# Designing a nanobody against Arabidopsis MIRO3

The target was mitochondrial Rho GTPase 3 (MIRO3) from Arabidopsis thaliana.

Target sequence: RKVVQCFVFGPKNAGKSALLNQFIGRSYDDDSNNNNGSTDEHYAVNMVKEPGVISDTDKTLVLKEVRIKDDGFMLSKEALAACDVAIFIYDSSDEYSWNRAVDMLAEVATIAKDSGYVFPCLMVAAKTDLDPFPVAIQESTRVTQDIGIDAPIPISSKLGDVSNLFRKILTAAEN

Starting nanobody, numbered sequentially along the chain: QLQLQESGPGLVKPSETLSLTCTVSGGSISSGSYYWGWIRQPPGKGLEWIGHIWYSGRTYYNPSLENRVTISVDTSKNQFSLKLSSVTAADTAVYYCAREGIWGDYFDSRGQGTLVTVSS

Computed backbone of the complex, before any changes:
């Protein structure tokens, strides 16, 4: 398939908007300076190429951040119908951030199961350039094994290379 | 209609444990869409978040209190509880139980509150 829809979940300040800006090559500060909307959906689109073939197999990756601007945001089964891959970003230096991301993943998985949708879920450990909280290492192994997903994919809070994450998202969507 | 009601002693001696229970009616505590939490308001001060619990038993606590706080849930009784150990006069406050949405920073509903006085 040529277009992959990836939903980006995670608590406030975990790095969702920064990831989208890095995907399209903009700094986070530039985007936030012009963001006046109170209920904006934020998405980023780019092409991911497979080198080494005579004709490139291009895949379009769409990252969609769902931001909450008011009370009562509730994830619906209709919203998930377009999801090919879900990622859950947390601040690896903040145990509270990790716990909220796990809760979001569990709820998305419940809604997907109740609706008959099957799509891969990935945990993304953001801000790995900071010290991780002590419990995260022990809990991430146990929790990801219990859920049946891969260990969290690390990304840096600064100018880190996020291309490996995008490649893993596309690989997950193909399986 | 969802209702939350705090119960427990209104007077606690210093160094003892403050214990409160919140009874939920008109809704189920077992929903994955909500956290069940405790907040307090000391006299003349703003609201302070104590912590919350997800129906699975996973807890999240205010770091300033975490060494003294235990929140638990009993899904069979549709109740959750707060224990705050080693109380002092600084813990005198109106305590509220509350329902908080998992997706955002908002309180959906809360109880009417109960005053707990720590007498020295």
């Amino acid at each position: 398939r040529k277009v992959v829809q990836c939903f980006v979940f995670g608590p406030k300040n975990a790095g969702k908007s920064a990831l989208l800006n890095q995907f399209i090559g903009r700094s986070y500060d530039d985007d936030s300076n012009n963001n006046n909307g109170s209920t904006d959906e934020h998405y980023a689109v780019n092409m991911v190429k497979e080198p080494g073939v005579i004709s490139d197999t291009d895949k379009t990756l769409v990252l969609k951040e769902v931001r909450i601007k008011d009370d009562g945001f509730m994830l619906s089964k209709e919203a998930l119908a377009a999801c090919d891959v879900a990622i859950f970003i947390y601040d690896s230096s903040d145990e509270y951030s990790w716990n909220r991301a796990v809760d979001m993943l569990a709820e998305v998985a419940t809604i997907a199961k109740d609706s008959g949708y099957v799509f891969p879920c990935l945990m993304v450990a953001a801000k790995t350039d900071l010290d991780p909280f002590p419990v995260a290492i022990q809990e991430s192994t146990r929790v990801t094994q219990d859920i049946g997903i891969d260990a969290p994919i690390p990304i840096s809070s600064k100018l880190g290379d996020v291309s490996n994450l995008f490649r893993k998202i596309l690989t997950a969507a193909e399986n | 209609q969802l209702q939350l009601q705090e119960s427990g002693p209104g007077l606690v001696k210093p160094s003892e444990t403050l214990s409160l229970t919140c009874t939920v009616s008109g809704g189920s505590i077992s929903s994955g869409s909500y956290y069940w939490g405790w907040i307090r308001q000391p006299p003349g001060k703003g609201l302070e978040w104590i912590g919350h619990i997800w129906y699975s038993g996973r807890t999240y606590y205010n770091p300033s209190l975490e060494n003294r706080v235990t929140i638990s849930v009993d899904t069979s009784k549709n109740q959750f509880s707060l224990k705050l150990s080693s109380v002092t006069a600084a813990d005198t406050a109106v305590y509220y139980c509350a329902r908080e949405g998992i997706w955002g920073d908002y309180f959906d509903s809360r109880g009417q509150g109960t005053l707990v006085t720590v007498s020295s």

All structures and binding effects here were computed, and only experiments could confirm them.

## 1. E66K, N67S

These changes lay in the framework of the starting nanobody, which had no reliable placement on MIRO3. The mutant scored above it and became the current lead. A defined complex emerged, but neither new residue made a lasting contact, so the contacts did not explain the gain.

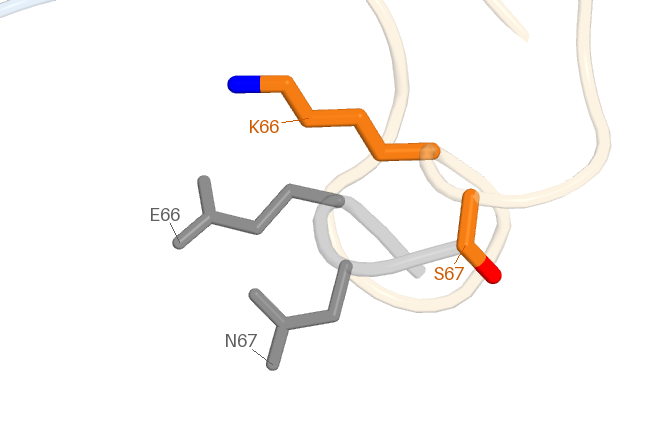
E66K and N67S, with old side chains gray and new ones orange; target residues, blue in close-ups, are too distant to appear. Only one of the repeated predictions is pictured each time, with dashes for its possible hydrogen bonds; the text goes by what most predictions agree on, which may be fewer bonds.

## 2. G101T, W103F, S109Y

In CDR3, G101 hydrogen-bonded through its backbone to target R100, W103 lay against target F9, I68, L75, M104 and E107, and S109 had no stable partner. The calculation favored this mutant, and it became the lead.

F103 kept the tryptophan's contacts and added target V108, while T101 met target I68 and Y109 stayed free. Binder Y35 and Y60 gained hydrogen bonds, though S33, H52 and W54 lost some packing. The smaller ring may have fitted the largely hydrophobic patch better, but it was not tested alone.

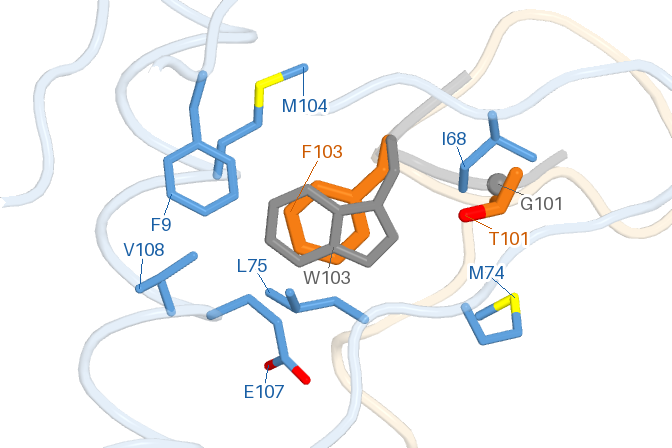
W103F and G101T with target F9, I68, M74, L75, M104, E107 and V108.

## 3. W54M, Y60W

In CDR2, W54 rested on target D103, while Y60 touched target Y96 and hydrogen-bonded to target D103 and the N99 backbone. The mutant scored far below the current lead and could not be docked reliably. Losing the tyrosine hydroxyl or the broad ring at 54 could have been responsible.

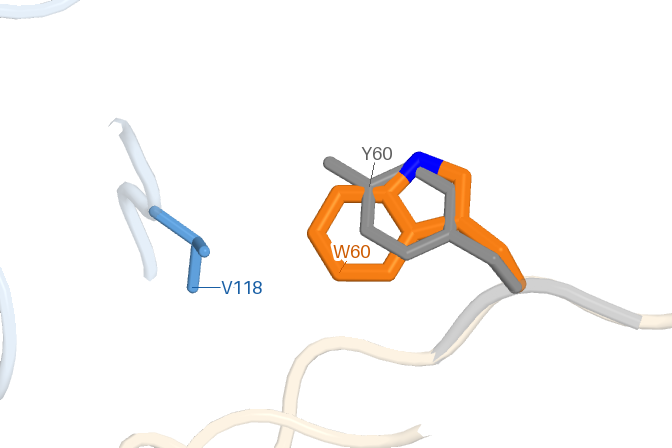
Y60W near target V118, with the old binder overlaid on the new pose.

## 4. H52S, S67N, T101G

Binder H52 grazed target Y96, T101 touched target I68, and framework S67 had no regular contact. This combination was strongly disfavored by the calculation, leaving no dependable pose. Since mutant 1 had docked with G101 and position 67 lay outside the interface, suspicion fell on removing the CDR2 histidine ring.

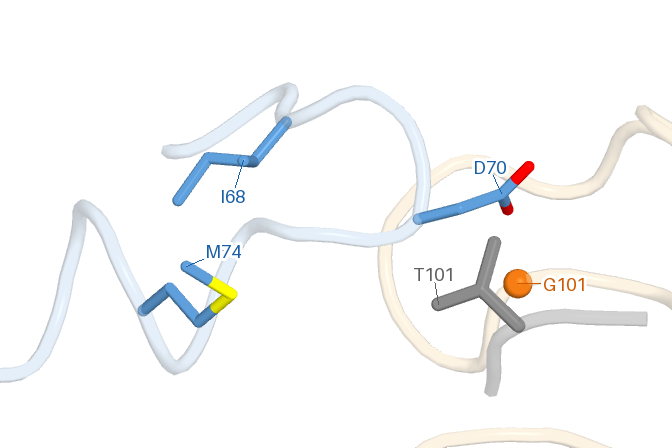
T101G with target I68, D70 and M74.

## 5. G37S, S67N, G104D

Neither G37 in CDR1 nor framework S67 engaged MIRO3, while the backbone of G104 in CDR3 hydrogen-bonded to target R100. Superior by the score, this mutant took over as lead.

D104 kept that bond and reached target I68; S37 and N67 made no lasting contact. Target R100 lost its hydrogen bond with binder Y35 but gained a salt bridge to binder E100 and a bond to the T101 backbone. A more acidic loop plausibly suited this arginine, although G104D was not isolated.

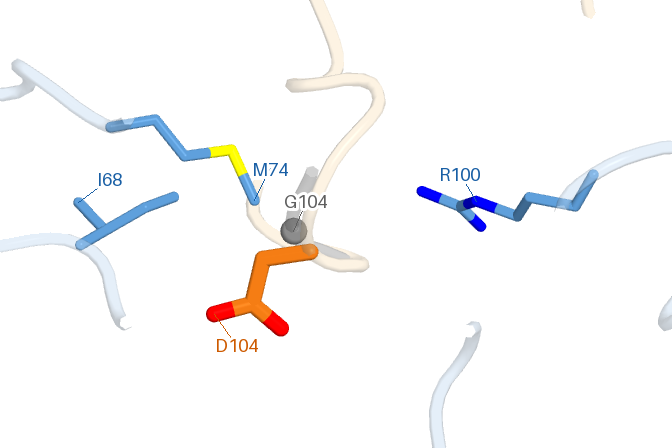
G104D with target I68, M74 and R100.

## 6. S33Y, Y34H, H52L, R58I, D104I

In CDR1, S33 hydrogen-bonded to target E107 and Y34 had no partner. Binder H52 touched target Y96, R58 formed a salt bridge with target D103, and D104 contacted target I68 and R100. The mutant fell far below the current lead, and its placement became uncertain. Trading several polar contacts for bulky or greasy side chains probably cost too much.

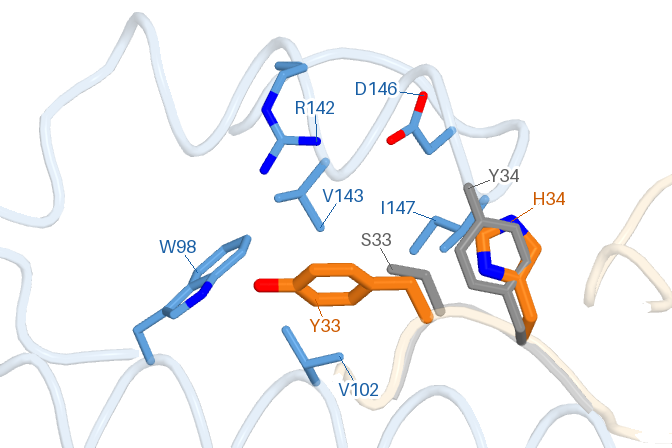
S33Y and Y34H near target W98, V102, R142 and D146, with the old binder overlaid on the new pose.

## 7. R58L, E100W, F103M, D104Q

Binder R58 and E100 formed salt bridges with target D103 and R100, respectively. Binder F103 covered the hydrophobic patch, and D104 met target I68 and R100. The calculation heavily disfavored the mutant and found no convincing complex. Removing both salt bridges was a likely cause, perhaps compounded by losing the phenyl ring.

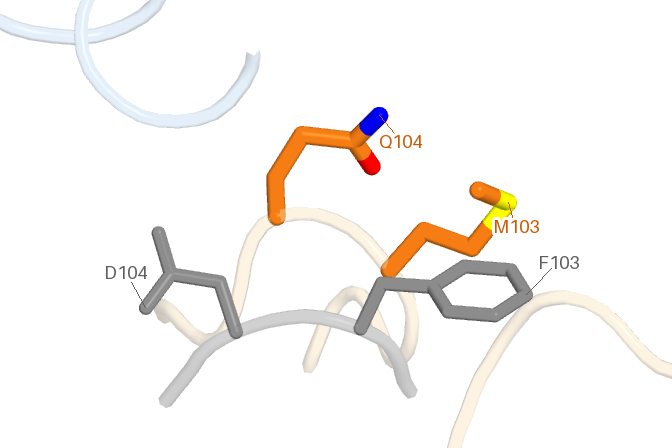
F103M and D104Q, with the old binder overlaid on the new pose and no target residue in range.

## 8. Y106A, Y109I

Neither CDR3 tyrosine touched MIRO3 consistently. The mutant scored about level with the current lead and was not carried forward. The replacements also stayed clear of the target, while other residues gained some contacts and binder D104 lost its backbone bond. Both rings appeared dispensable in this background.

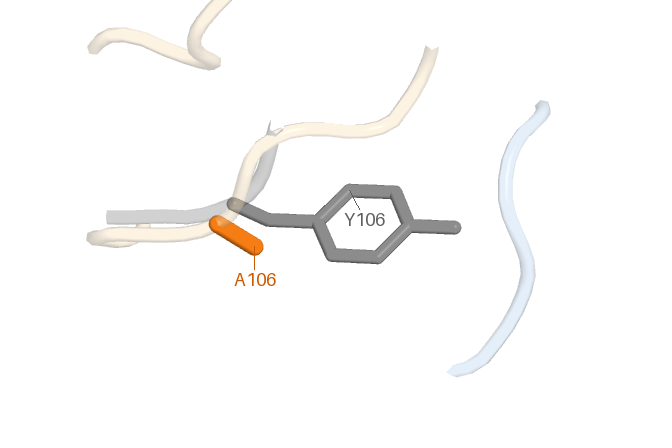
Y106A, with no target residue near enough to draw.

## 9. S33T, Y55H, T101R, D105E, Y109S

Binder S33 hydrogen-bonded to target E107, T101 contacted target I68 and R100, and D105 only brushed target K12 and R100. Binder Y55 and Y109 had no stable partners. The mutant scored above the current lead and replaced it.

E105 in CDR3 now lay against target P11, K12 and R100 and hydrogen-bonded to the K12 backbone, suggesting that glutamate's extra reach helped. R101 touched target G72 and kept the backbone bond to target R100, T33 traded its hydrogen bond for packing, and H55 and S109 remained free. No single change could be credited.

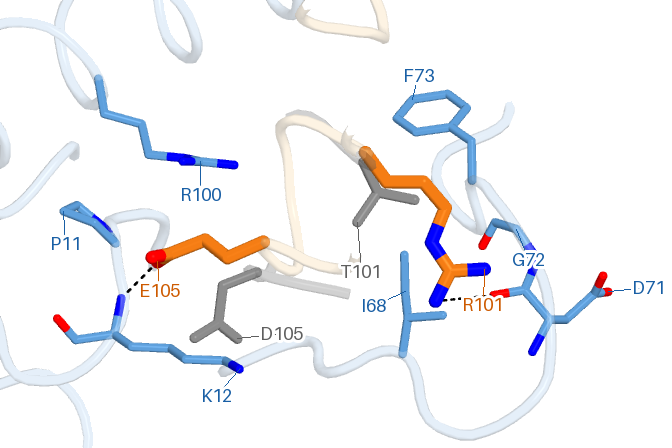
T101R and D105E with target residues including P11, K12, G72 and R100.

## 10. Y35W, Y60W, R101S, F103I

Binder Y35 touched target R100 and hydrogen-bonded to target D103, and Y60 rested on target E95 and Y96. In CDR3, R101 met target G72 and R100, and F103 occupied the hydrophobic patch. The result was far inferior by the score, with no trustworthy pose. Y60W had also featured in mutant 3, hinting that tryptophan fitted poorly there, though the other changes could have contributed.

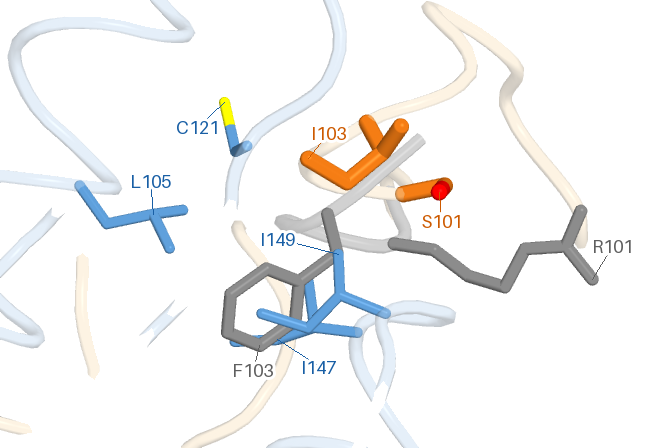
F103I and R101S near target L105, C121, I147 and I149, with the old binder overlaid on the new pose.

## 11. T33S, H55Y, D104M

Binder T33 leaned on target E107, H55 in CDR2 had no partner, and D104 now only grazed target K12 and I68. The mutant scored far below the current lead.

S33 regained its hydrogen bond, M104 touched target I68, Y55 stayed free, and binder E105 even gained a salt bridge to target R100. However, binder R101 lost target G72. The contacts explained the drop poorly; losing the negative charge at 104 was one possibility.

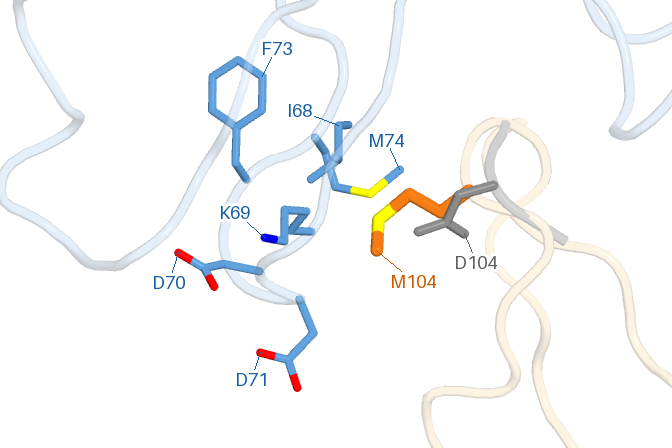
D104M with target I68, K69, D70, D71, F73 and M74.

## 12. S31K, T33S, H55Y, D104E

S31 in CDR1 and H55 had no steady partners, while binder T33 touched target E107 and D104 skimmed target K12 and I68. This mutant was favored by the calculation and became the lead.

S33 hydrogen-bonded to target E107, which Y55 brushed, and E105 again formed the salt bridge to target R100. E104 only grazed target K12, F73 and M74, and K31 made no lasting contact. Only K31 and E104 distinguished this design from mutant 11, so one or both mattered, perhaps through electrostatics or loop shape.

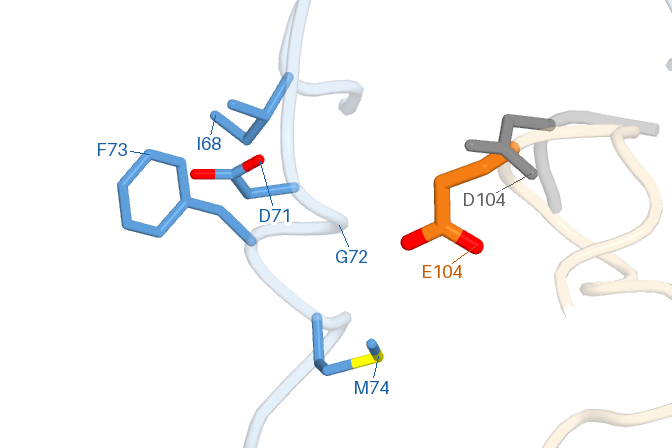
D104E with target I68, D71, G72, F73 and M74.

## 13. K31S, E104L

Binder K31 had no stable contact, and E104 lightly touched target K12, F73 and M74. By the score, the mutant was far inferior. S31 stayed free, while L104 settled against target I68 as methionine had. Hydrophobic contact there apparently could not make up for removing the two charges.

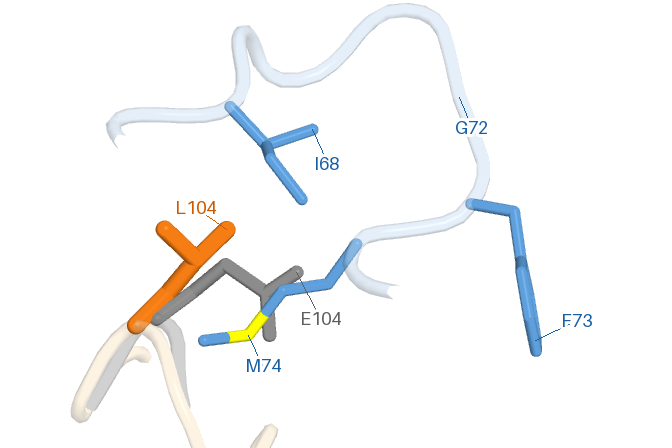
E104L with target I68, G72, F73 and M74.

## 14. K31S, E104Y, Y106A

The unengaged K31 and lightly engaged E104 were changed again, along with binder Y106, which grazed target G72. The calculation strongly disfavored the result. Y104 touched target I68, S31 and A106 had no partners, and binder E105 lost its salt bridge to target R100. That loss may have contributed, but mutant 13 had fallen without it.

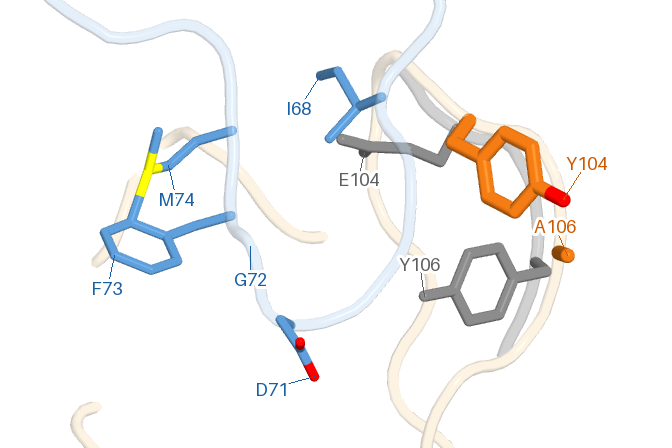
E104Y and Y106A with target I68, D71, G72, F73 and M74.

## 15. E100K, I102L

Both CDR3 residues held target R100, E100 by a salt bridge and I102 through its backbone. The mutant scored far below the current lead and lacked a reliable pose. Placing lysine beside arginine probably turned attraction into repulsion, although I102L was not tested separately.

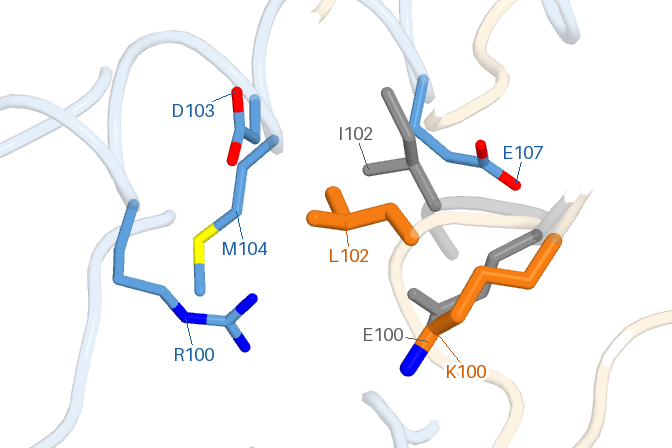
I102L and E100K with target R100, D103, M104 and E107, the old binder overlaid on the new pose.

## 16. K31S, S109P

Neither binder K31 nor S109 touched MIRO3 steadily. The mutant was strongly disfavored by the calculation. The replacements made no lasting contacts either, yet binder E105 lost its salt bridge. Proline may have distorted the base of CDR3, but every mutant carrying K31S dropped sharply, so the lysine may also have mattered indirectly.

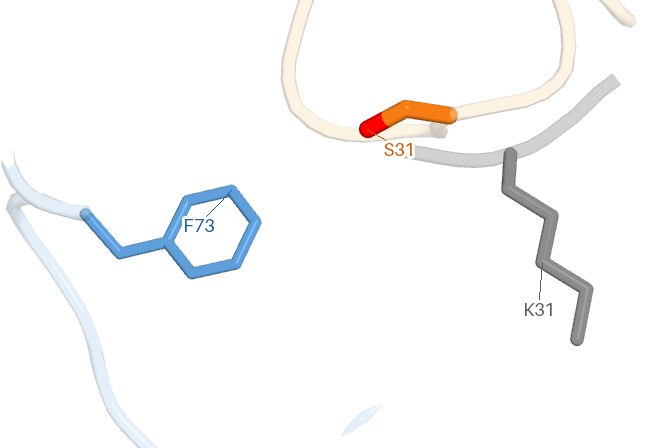
K31S with target F73.

## What the predictions favor

Mutant 12 was the best design overall and scored far above the start.

Final sequence: QLQLQESGPGLVKPSETLSLTCTVSGGSISKGSYYWSWIRQPPGKGLEWIGHIWYSGRTYYNPSLKNRVTISVDTSKNQFSLKLSSVTAADTAVYYCARERIFEEYFDSRGQGTLVTVSS

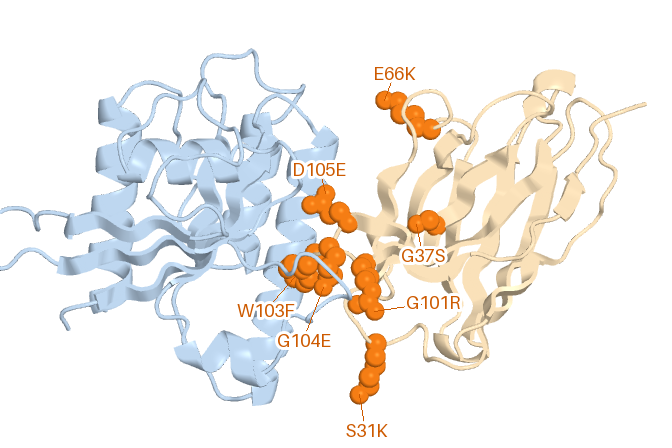
The final complex, with MIRO3 pale blue, the nanobody pale orange and side chains that differ from the start as orange spheres.

The predictions favored an acidic CDR3 around target R100, with salt bridges from binder E100 and E105 and backbone hydrogen bonds from positions 101 and 102. Glutamate at 105 also reached target K12. Phenylalanine at binder 103 suited the patch formed by target F9, L75, M104 and V108.

Along the target helix, D103 paired with binder R58 and Y35, and target E107 with the small hydroxyl side chain of binder S33. Aromatic binder residues supplied packing: W54 against target D103, A106 and E107, and W49, H52 and Y60 around target Y96. Binder K31 and E104 were favored together despite little direct contact.

The changes to avoid, all judged in combinations, were removing or reversing the salt-bridging charges, replacing H52, and introducing tryptophan at 60, nonaromatic residues at 103, hydrophobic residues at 104 or proline at 109 of the binder.